Designing a minibinder against a Crp/Fnr family regulator

The target was a Crp/Fnr family transcriptional regulator from Bacteroidota: MTTQLLSKIKEIIELTENEESQISKYWKHKTIHKNEFLLRNGDVCKYDSYILEGSFKAFRLNPETGKEEIIFLAIEDWWASDLESFSNQTASYFNIEALENSKVLQISKISFDLMLDEIPKMEKFFRIILQNYLSTIQKRLLSYNSTNSEQRYLDFVKKYSKLNERMPQYLIASFLGITPEFLSALKKKVIKS

The starting minibinder was: SEEEEDRLIERLVREVVRSDNPKESIRESLEELFSRTSDVEVLIRFVLALIENMKSSKDYFFAISLFFKFLPKFLDDSGVVFFREF

Predicted starting complex, target first:
């Protein structure tokens, strides 16, 4: 069932009923259980995954400390892949793990290329969402250079309220560049105001 | 300086757009940027400019994929977490 993904695509491009049917053939449902890996470091990322339900963390292990260094977080209506590995079919340098029981729509690289050949307007959809994502990263990096942790927290809560409610605090703290203890103090301060 | 960065980005984008081998030109450009700056915002500006100037070509997908390969090298190892809206 591709209704959720088609709705997102139609926010950006127009599709005929035939094109919707053609697109739907390329995507397959997959269930990923909590703590299962969608992608392991060193493997080729054969699939791009659109998240229907659940959430994922992408990370690499620090070779000196063994600690997880988070690359990205993703929830429903977002994507989970190693884009470089998927696009070029080369070995990935990070892992993608489900944080909870999840459901995704997957497309293989082979099917992705066939879909773009059959329905060329889909290239516009992916170009626009990539541009939007790069702009979001740019804005985040400019904000991150601020030394005002309280302002970063307030901006995060305003923009990402669903994520704030859902993600483990240590991941939110990592996103904000602060300790979990300091994040807890900021939350108490903001709630009391 | 920001002015020097803008001139560099403009030159590199022109070189890629005019290149007979866009993928190699993109790789060389990112390597040059990496050698001159540790500021990821500069790299993002370059990639966004490529996308705008290469709309009619799939070569900007290569730029995006290569950007994500370099991205961890530019970020502090201790804490940059991205939200994967794409």

All structures and binding outcomes here were computer predictions, not measurements.

Trial 1 made the binder changes Lys58→Ser + Phe62→Trp + Arg84→Glu + Glu85→Asp. Lys58 and Phe62 only grazed the target, whereas Arg84 lay against its Phe72 and Tyr133, and Glu85 against its Trp78. Judged against the starting template, the predicted hold was far looser. No reliable pose emerged, though reversing the charge at the well-engaged position 84 was a plausible cause.

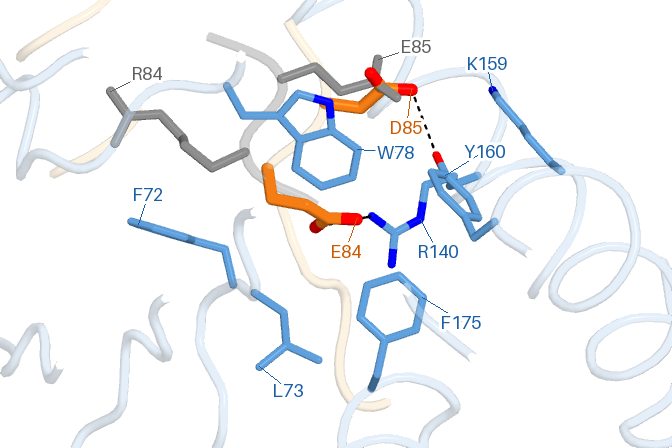
Arg84→Glu + Glu85→Asp near target Phe72 and Trp78, with old side chains gray, new ones orange and target residues blue. These views use one predicted model apiece and draw its polar contacts as dashes; the text follows the consensus of the predictions, so the two can differ.

Trial 2 tried Leu48→Gln + Lys58→Ser + Phe83→Gly. Leu48 touched target Leu134, Lys58 was peripheral, and Phe83 sat among target Leu73, Trp78, Tyr160 and Phe175. As modeled, the set appeared to enhance binding, and it became the template. Gln48 kept its neighbor, Ser58 made no lasting contact, and the Gly83 backbone hydrogen-bonded to target Tyr133. Glycine may have let the tail settle differently, although its effect was not isolated.

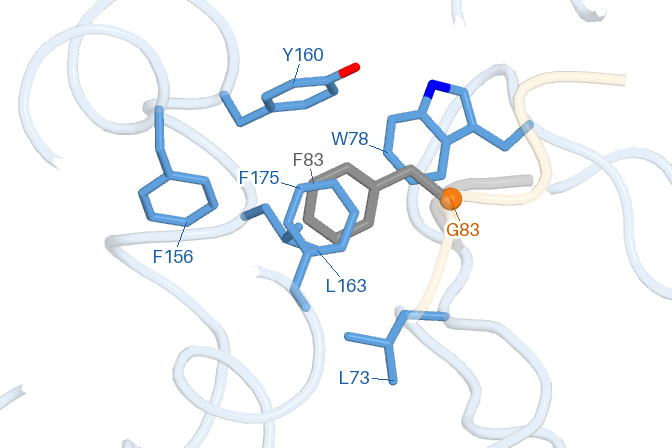
Phe83→Gly beside target Leu73, Trp78, Tyr160 and Phe175.

Trial 3 combined Val40→Thr + Ile64→Tyr + Gly83→Arg, at positions contacting target Leu141, Leu134 and Tyr133, respectively. Per the model, this probably impaired recognition severely. With no trustworthy pose, I could only suspect crowding by the larger tyrosine or arginine.

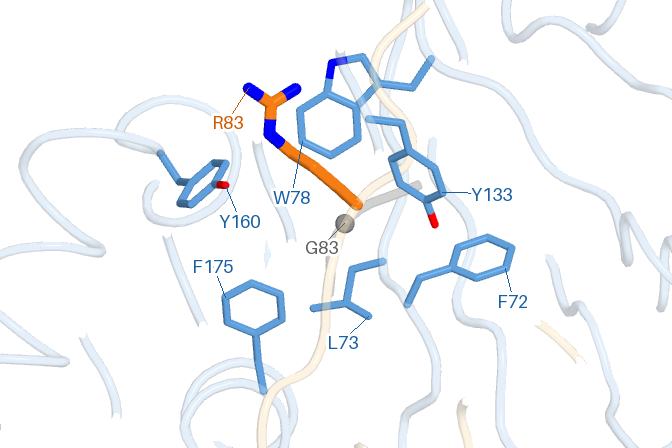
Gly83→Arg near target Trp78 and Tyr133.

Trial 4 made Gly79→Ser alone, in a loop that brushed target Ser174 and Gly177. Predicted affinity increased, and the serine joined the template. Its contacts stayed just as faint and did not explain the gain; perhaps serine restrained the loop.

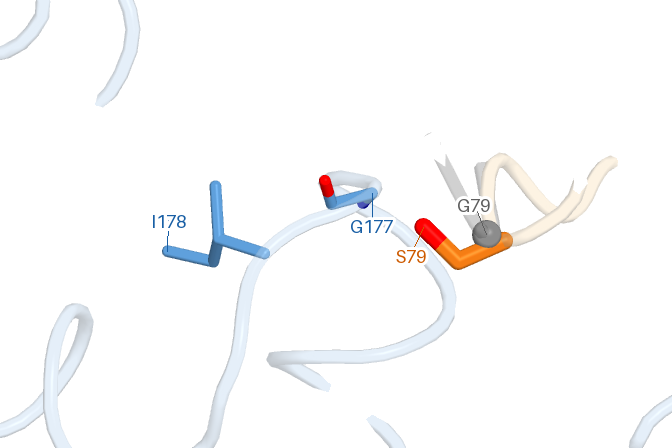
Gly79→Ser beside target Gly177 and Ile178.

Trial 5 introduced Val47→Ala + Lys69→Arg + Val80→Phe. Val47 rested on target Leu134, Lys69 paired with target Glu84, and Val80 met target Tyr144 and Gly177. Relative to the template, the computed interaction was much weaker. The salt bridge survived and Phe80 reached target Arg140 and Leu141, but helix 3 lost contacts with target Gln131 and Gln138. The bulky ring or the smaller alanine may have shifted that helix.

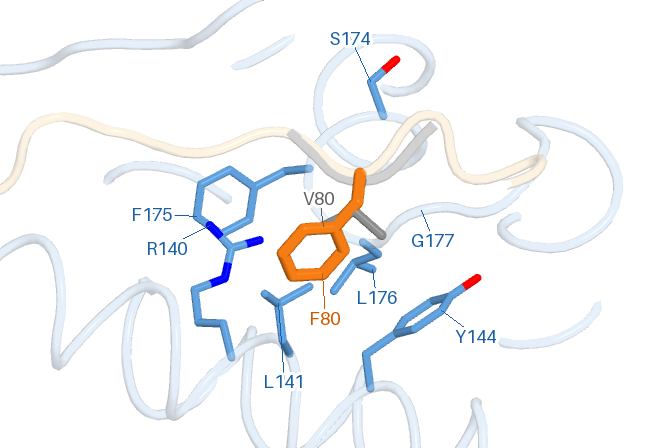
Val80→Phe among target Arg140, Leu141 and Tyr144.

Trial 6 tested Ile51→Thr + Ser57→Asp + Glu85→Lys. Ile51 nestled among target Arg127, Leu130, Gln131 and Leu134, Ser57 touched target Phe112, and Glu85 hydrogen-bonded to target Tyr160. The predicted hold was far looser than the template's, and the binder could not be placed with confidence. Polar or charged groups may have been costly against these largely hydrophobic surfaces.

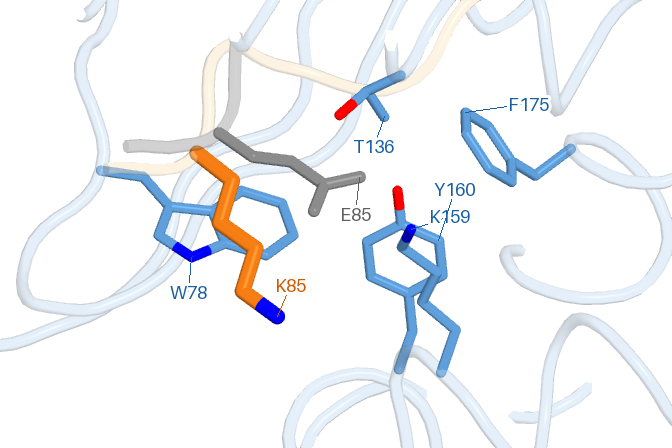
Glu85→Lys near target Trp78, Lys159 and Tyr160.

Trial 7 replaced the same residues, with the same starting contacts, by Ile51→Leu + Ser57→Ala + Glu85→Lys. This appeared to impair modeled binding, though less sharply. Leu51 kept only target Gln131 and Leu134, and Lys85 disengaged. The milder loss was consistent with a preference for nonpolar side chains at 51, 57 or both.

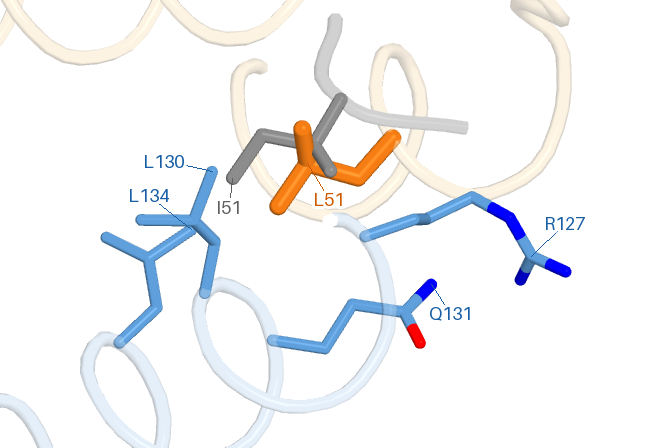
Ile51→Leu against target Arg127, Leu130, Gln131 and Leu134.

Trial 8 made Phe61→Met + Phe62→Asp + Phe67→Ala in helix 4. Phe61 occupied a pocket of target Leu83, Phe86, Phe112, Phe126 and Leu130; Phe62 lay on target Glu84 and Asn88, and Phe67 on target Leu134 and Ile137. The model indicated greatly impaired recognition and gave no dependable pose. Lost aromatic packing and an acid near target Glu84 were both likely liabilities.

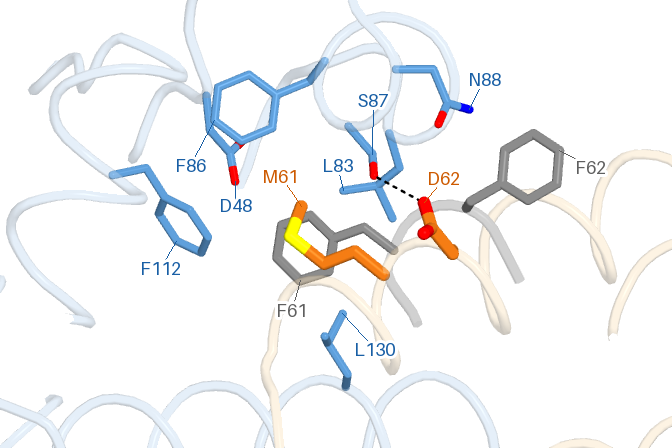
Phe61→Met + Phe62→Asp near target Phe86, Asn88 and Phe112.

Trial 9 tried Ile51→Met + Val81→Thr + Arg84→Ile + Glu85→Gln. Ile51 lay along the target helix bearing Leu134. In the tail, Val81 touched target Ile70 and Phe72, Arg84 formed a salt bridge with target Asp48, and Glu85 met target Trp78. Predicted affinity fell steeply. Thr81 nearly let go, and Ile84 moved to target Trp78, Tyr160 and Phe175, suggesting that the tail had slipped out of register.

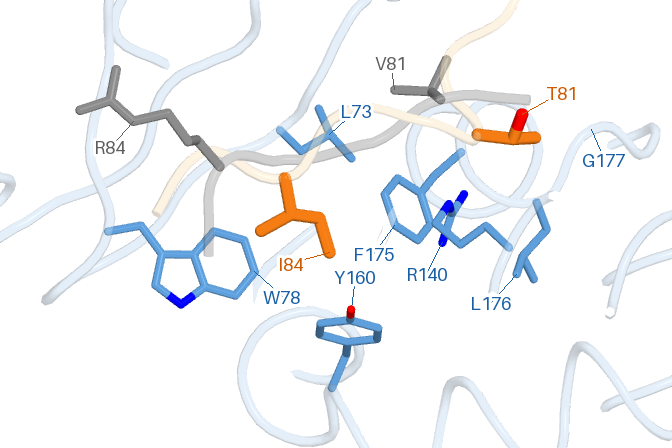
Arg84→Ile + Val81→Thr near target Trp78, Arg140 and Phe175.

Trial 10 combined Ser57→Val + Phe68→Leu + Asp77→His + Glu85→Asn. Ser57 touched target Phe112, Phe68 target Tyr133 and Ile137, and Glu85 target Trp78 and Tyr160, while Asp77 had no regular partner. The computed interaction grew stronger, and all four changes entered the template. Val57 spanned target Phe112, Leu116, Glu123 and Phe126, whereas Leu68 and Asn85 touched less and His77 stayed free. Filling that mostly hydrophobic patch was an attractive explanation, but valine was never tested alone.

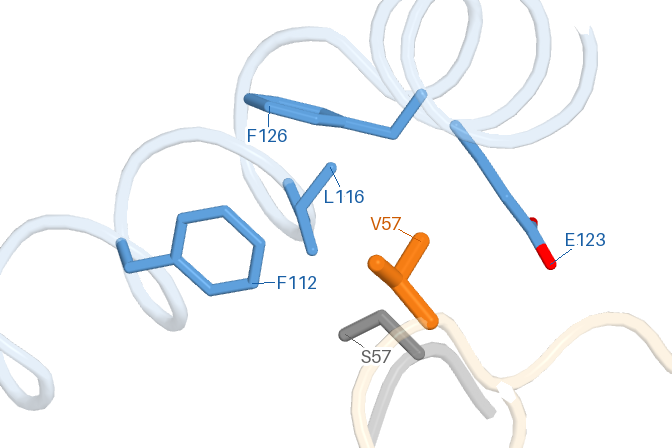
Ser57→Val among target Phe112, Leu116, Glu123 and Phe126.

Trial 11 made only Arg84→Tyr. The arginine paired with target Asp48, hydrogen-bonded to target Ser81 and lay against target Trp79, Leu83 and Tyr133. Against the template, the predicted hold was looser. Tyrosine kept the packing, but a hydrogen bond replaced the salt bridge and the Ser81 bond vanished. In this background, the ring apparently did not repay those losses.

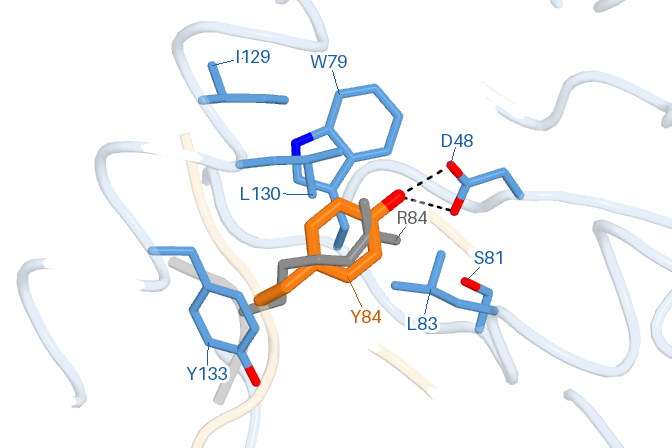
Arg84→Tyr among target Asp48, Trp79, Ser81 and Tyr133.

Trial 12 tested Ile51→Leu + Pro72→Arg + Arg84→Tyr. Ile51 and Arg84 sat as before, and Pro72 made no consistent contact. Modeled binding appeared about unchanged, so the template stood. Tyr84 retained only target Tyr133, while Arg72 reached target Ile71 and Ser58 bonded to target Ser87, possibly compensating.

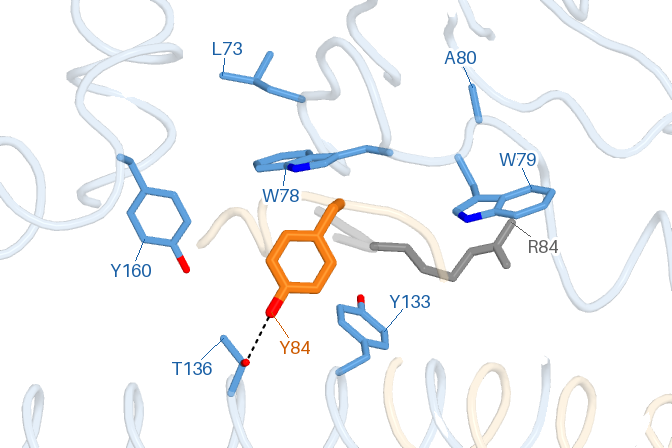
Arg84→Tyr near target Leu73, Trp79 and Tyr133.

Trial 13 introduced Val40→Asp + Ser78→Pro + Ser79→Gln + Val80→Glu. The valines covered target Leu141 and Tyr144, and the serines skimmed target Gly177. Per the model, recognition probably suffered badly. Asp40 remained against the leucine, Glu80 left the tyrosine, and Glu41 lost target Gln138. Carboxylates likely suited these nonpolar contacts poorly, and proline may have distorted the loop.

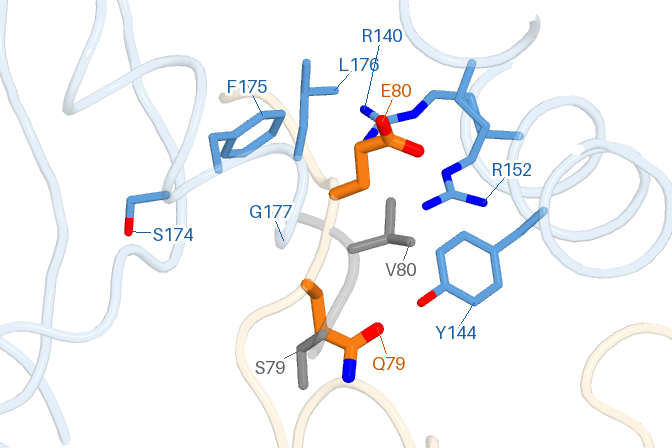
Val80→Glu + Ser79→Gln near target Arg140, Tyr144 and Gly177.

Trial 14 made Ile51→Leu + Leu68→His + Lys69→Arg. Ile51 reached from target Arg127 to Leu134, Leu68 touched target Tyr133, and Lys69 met target Glu84 and Tyr93. Predicted affinity decreased. Arg69 preserved its contacts and His68 added a hydrogen bond to target Tyr133, but Leu51 kept only target Leu134, and Glu41 and Ile44 lost target Gln138. Poorer seating of helix 3 may have outweighed the gains.

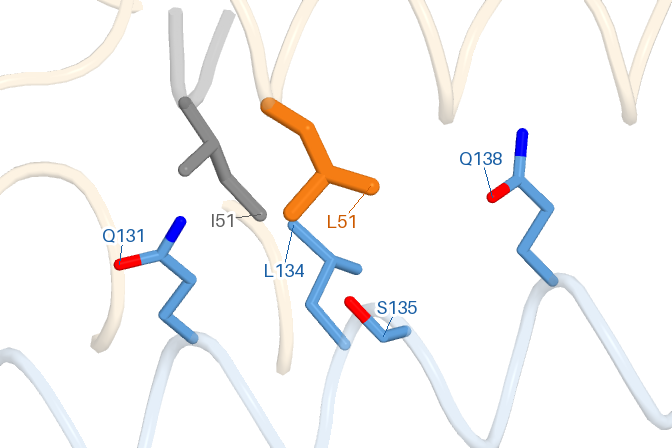
Ile51→Leu near target Gln131 and Leu134, with the old binder laid onto the new pose.

Trial 15 tried Val40→Pro + Ile51→Leu + Leu68→His + Phe82→Leu. The first three lined the target helix bearing Tyr133 and Leu141, while Phe82 touched target Ile137, Arg140 and Leu141 and paired its backbone with target Leu73. The computed interaction was much weaker than the template's. Leu51 almost detached, and Leu82 moved to target Trp78, Tyr160 and Phe175, giving up the backbone pairing. Both helix and tail seemed displaced.

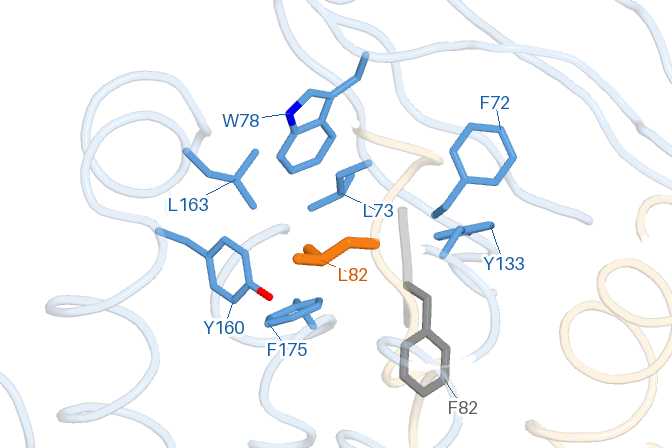
Phe82→Leu near target Leu73, Trp78, Tyr160 and Phe175.

Trial 16 combined Tyr60→Gln + Phe62→Val + Arg84→Tyr. Tyr60 leaned on target Arg127 and Leu130, Phe62 on target Glu84 and Asn88, and Arg84 still paired with target Asp48. The set appeared to enhance modeled binding and became the template. Gln60 and Val62 scarcely reached the target, but Tyr84 contacted its Phe72, Trp79, Leu83 and Tyr133 and made backbone bonds with both its Leu73 and Trp79. Binder Lys23 also gained a salt bridge to target Glu84. Since tyrosine alone had been unfavorable, trimming one or both rings probably let the binder reseat around it.

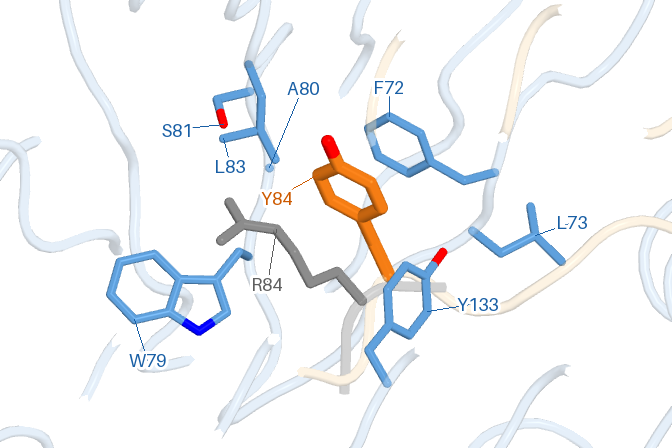
Arg84→Tyr among target Phe72, Leu73, Trp79 and Tyr133.

Trial 17 tested Val47→Gln + Leu71→Phe + Phe86→Leu. Val47 touched target Leu134, Leu71 brushed target Ile137 and Leu141, and binder Phe86 sat among target Trp79, Leu83, Ile129, Leu130 and Tyr133. The model suggested impaired recognition. Phe71 packed more fully, but Leu86 kept only target Tyr133, so the vacated pocket was the likeliest cost.

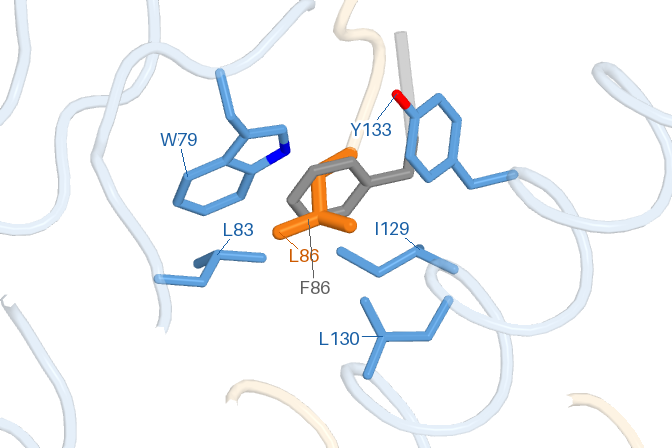
Phe86→Leu beside target Trp79, Leu83, Ile129 and Tyr133.

Trial 18 made Ser58→Ala + Ser78→Ala + Val81→Gln. Ser58 bonded to target Ser87 and Lys109, Ser78 was marginal, and Val81 touched target Ile70, Phe72 and Ser174. Predicted affinity roughly matched that of the template, which was retained. Ala58 lost the lysine bond, while Gln81 made backbone bonds to target Ile71 and Leu73 and a hydrogen bond to target Arg140, apparently an even trade.

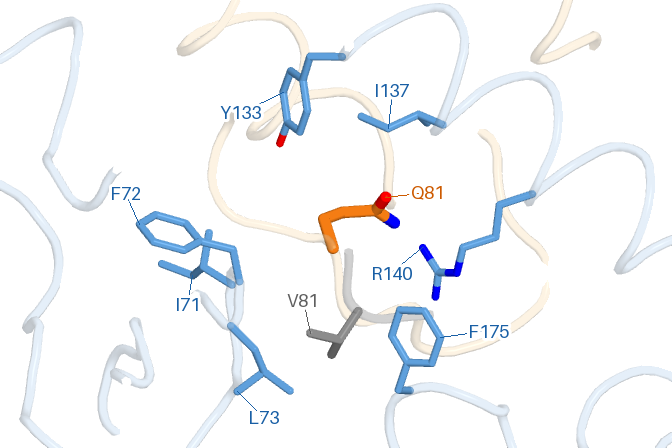
Val81→Gln near target Ile71, Leu73 and Arg140.

The best design came from trial 16, carried the changes of trials 2, 4 and 10 as well, and was predicted to bind far better than the start: SEEEEDRLIERLVREVVRSDNPKESIRESLEELFSRTSDVEVLIRFVQALIENMKSVSDQFVAISLFLKFLPKFLDHSSVVFGYNF

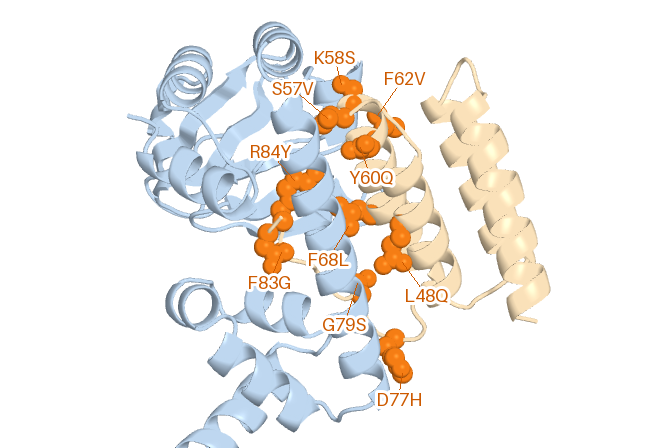
The final complex, with the target pale blue, the binder pale orange and side chains that differ from the start as orange spheres.

Overall, the predictions favored a hydrophobic helical face laid along target Leu130, Leu134, Ile137 and Leu141. On the binder, that meant aliphatic side chains at 40, 47, 51 and 64, phenylalanines at 61 and 67, and valine at 57 beside target Phe112 and Phe126. Polar contacts lined the rim, with Lys23, Glu41 and Ser58 meeting target Glu84, Gln138 and Lys109.

In the tail, they favored backbone pairing with target Leu73 and Trp79, along with Ser79, Val80, Gly83 and phenylalanines at 82 and 86 on the binder. Position 84 suited arginine, or tyrosine when 60 and 62 were smaller. Mostly on the evidence of combined changes, they disfavored acids at 40, 57, 62, 80 and 84, extra bulk at 64 and 80, replacing Ile51, and any tail change that gave up the backbone pairing.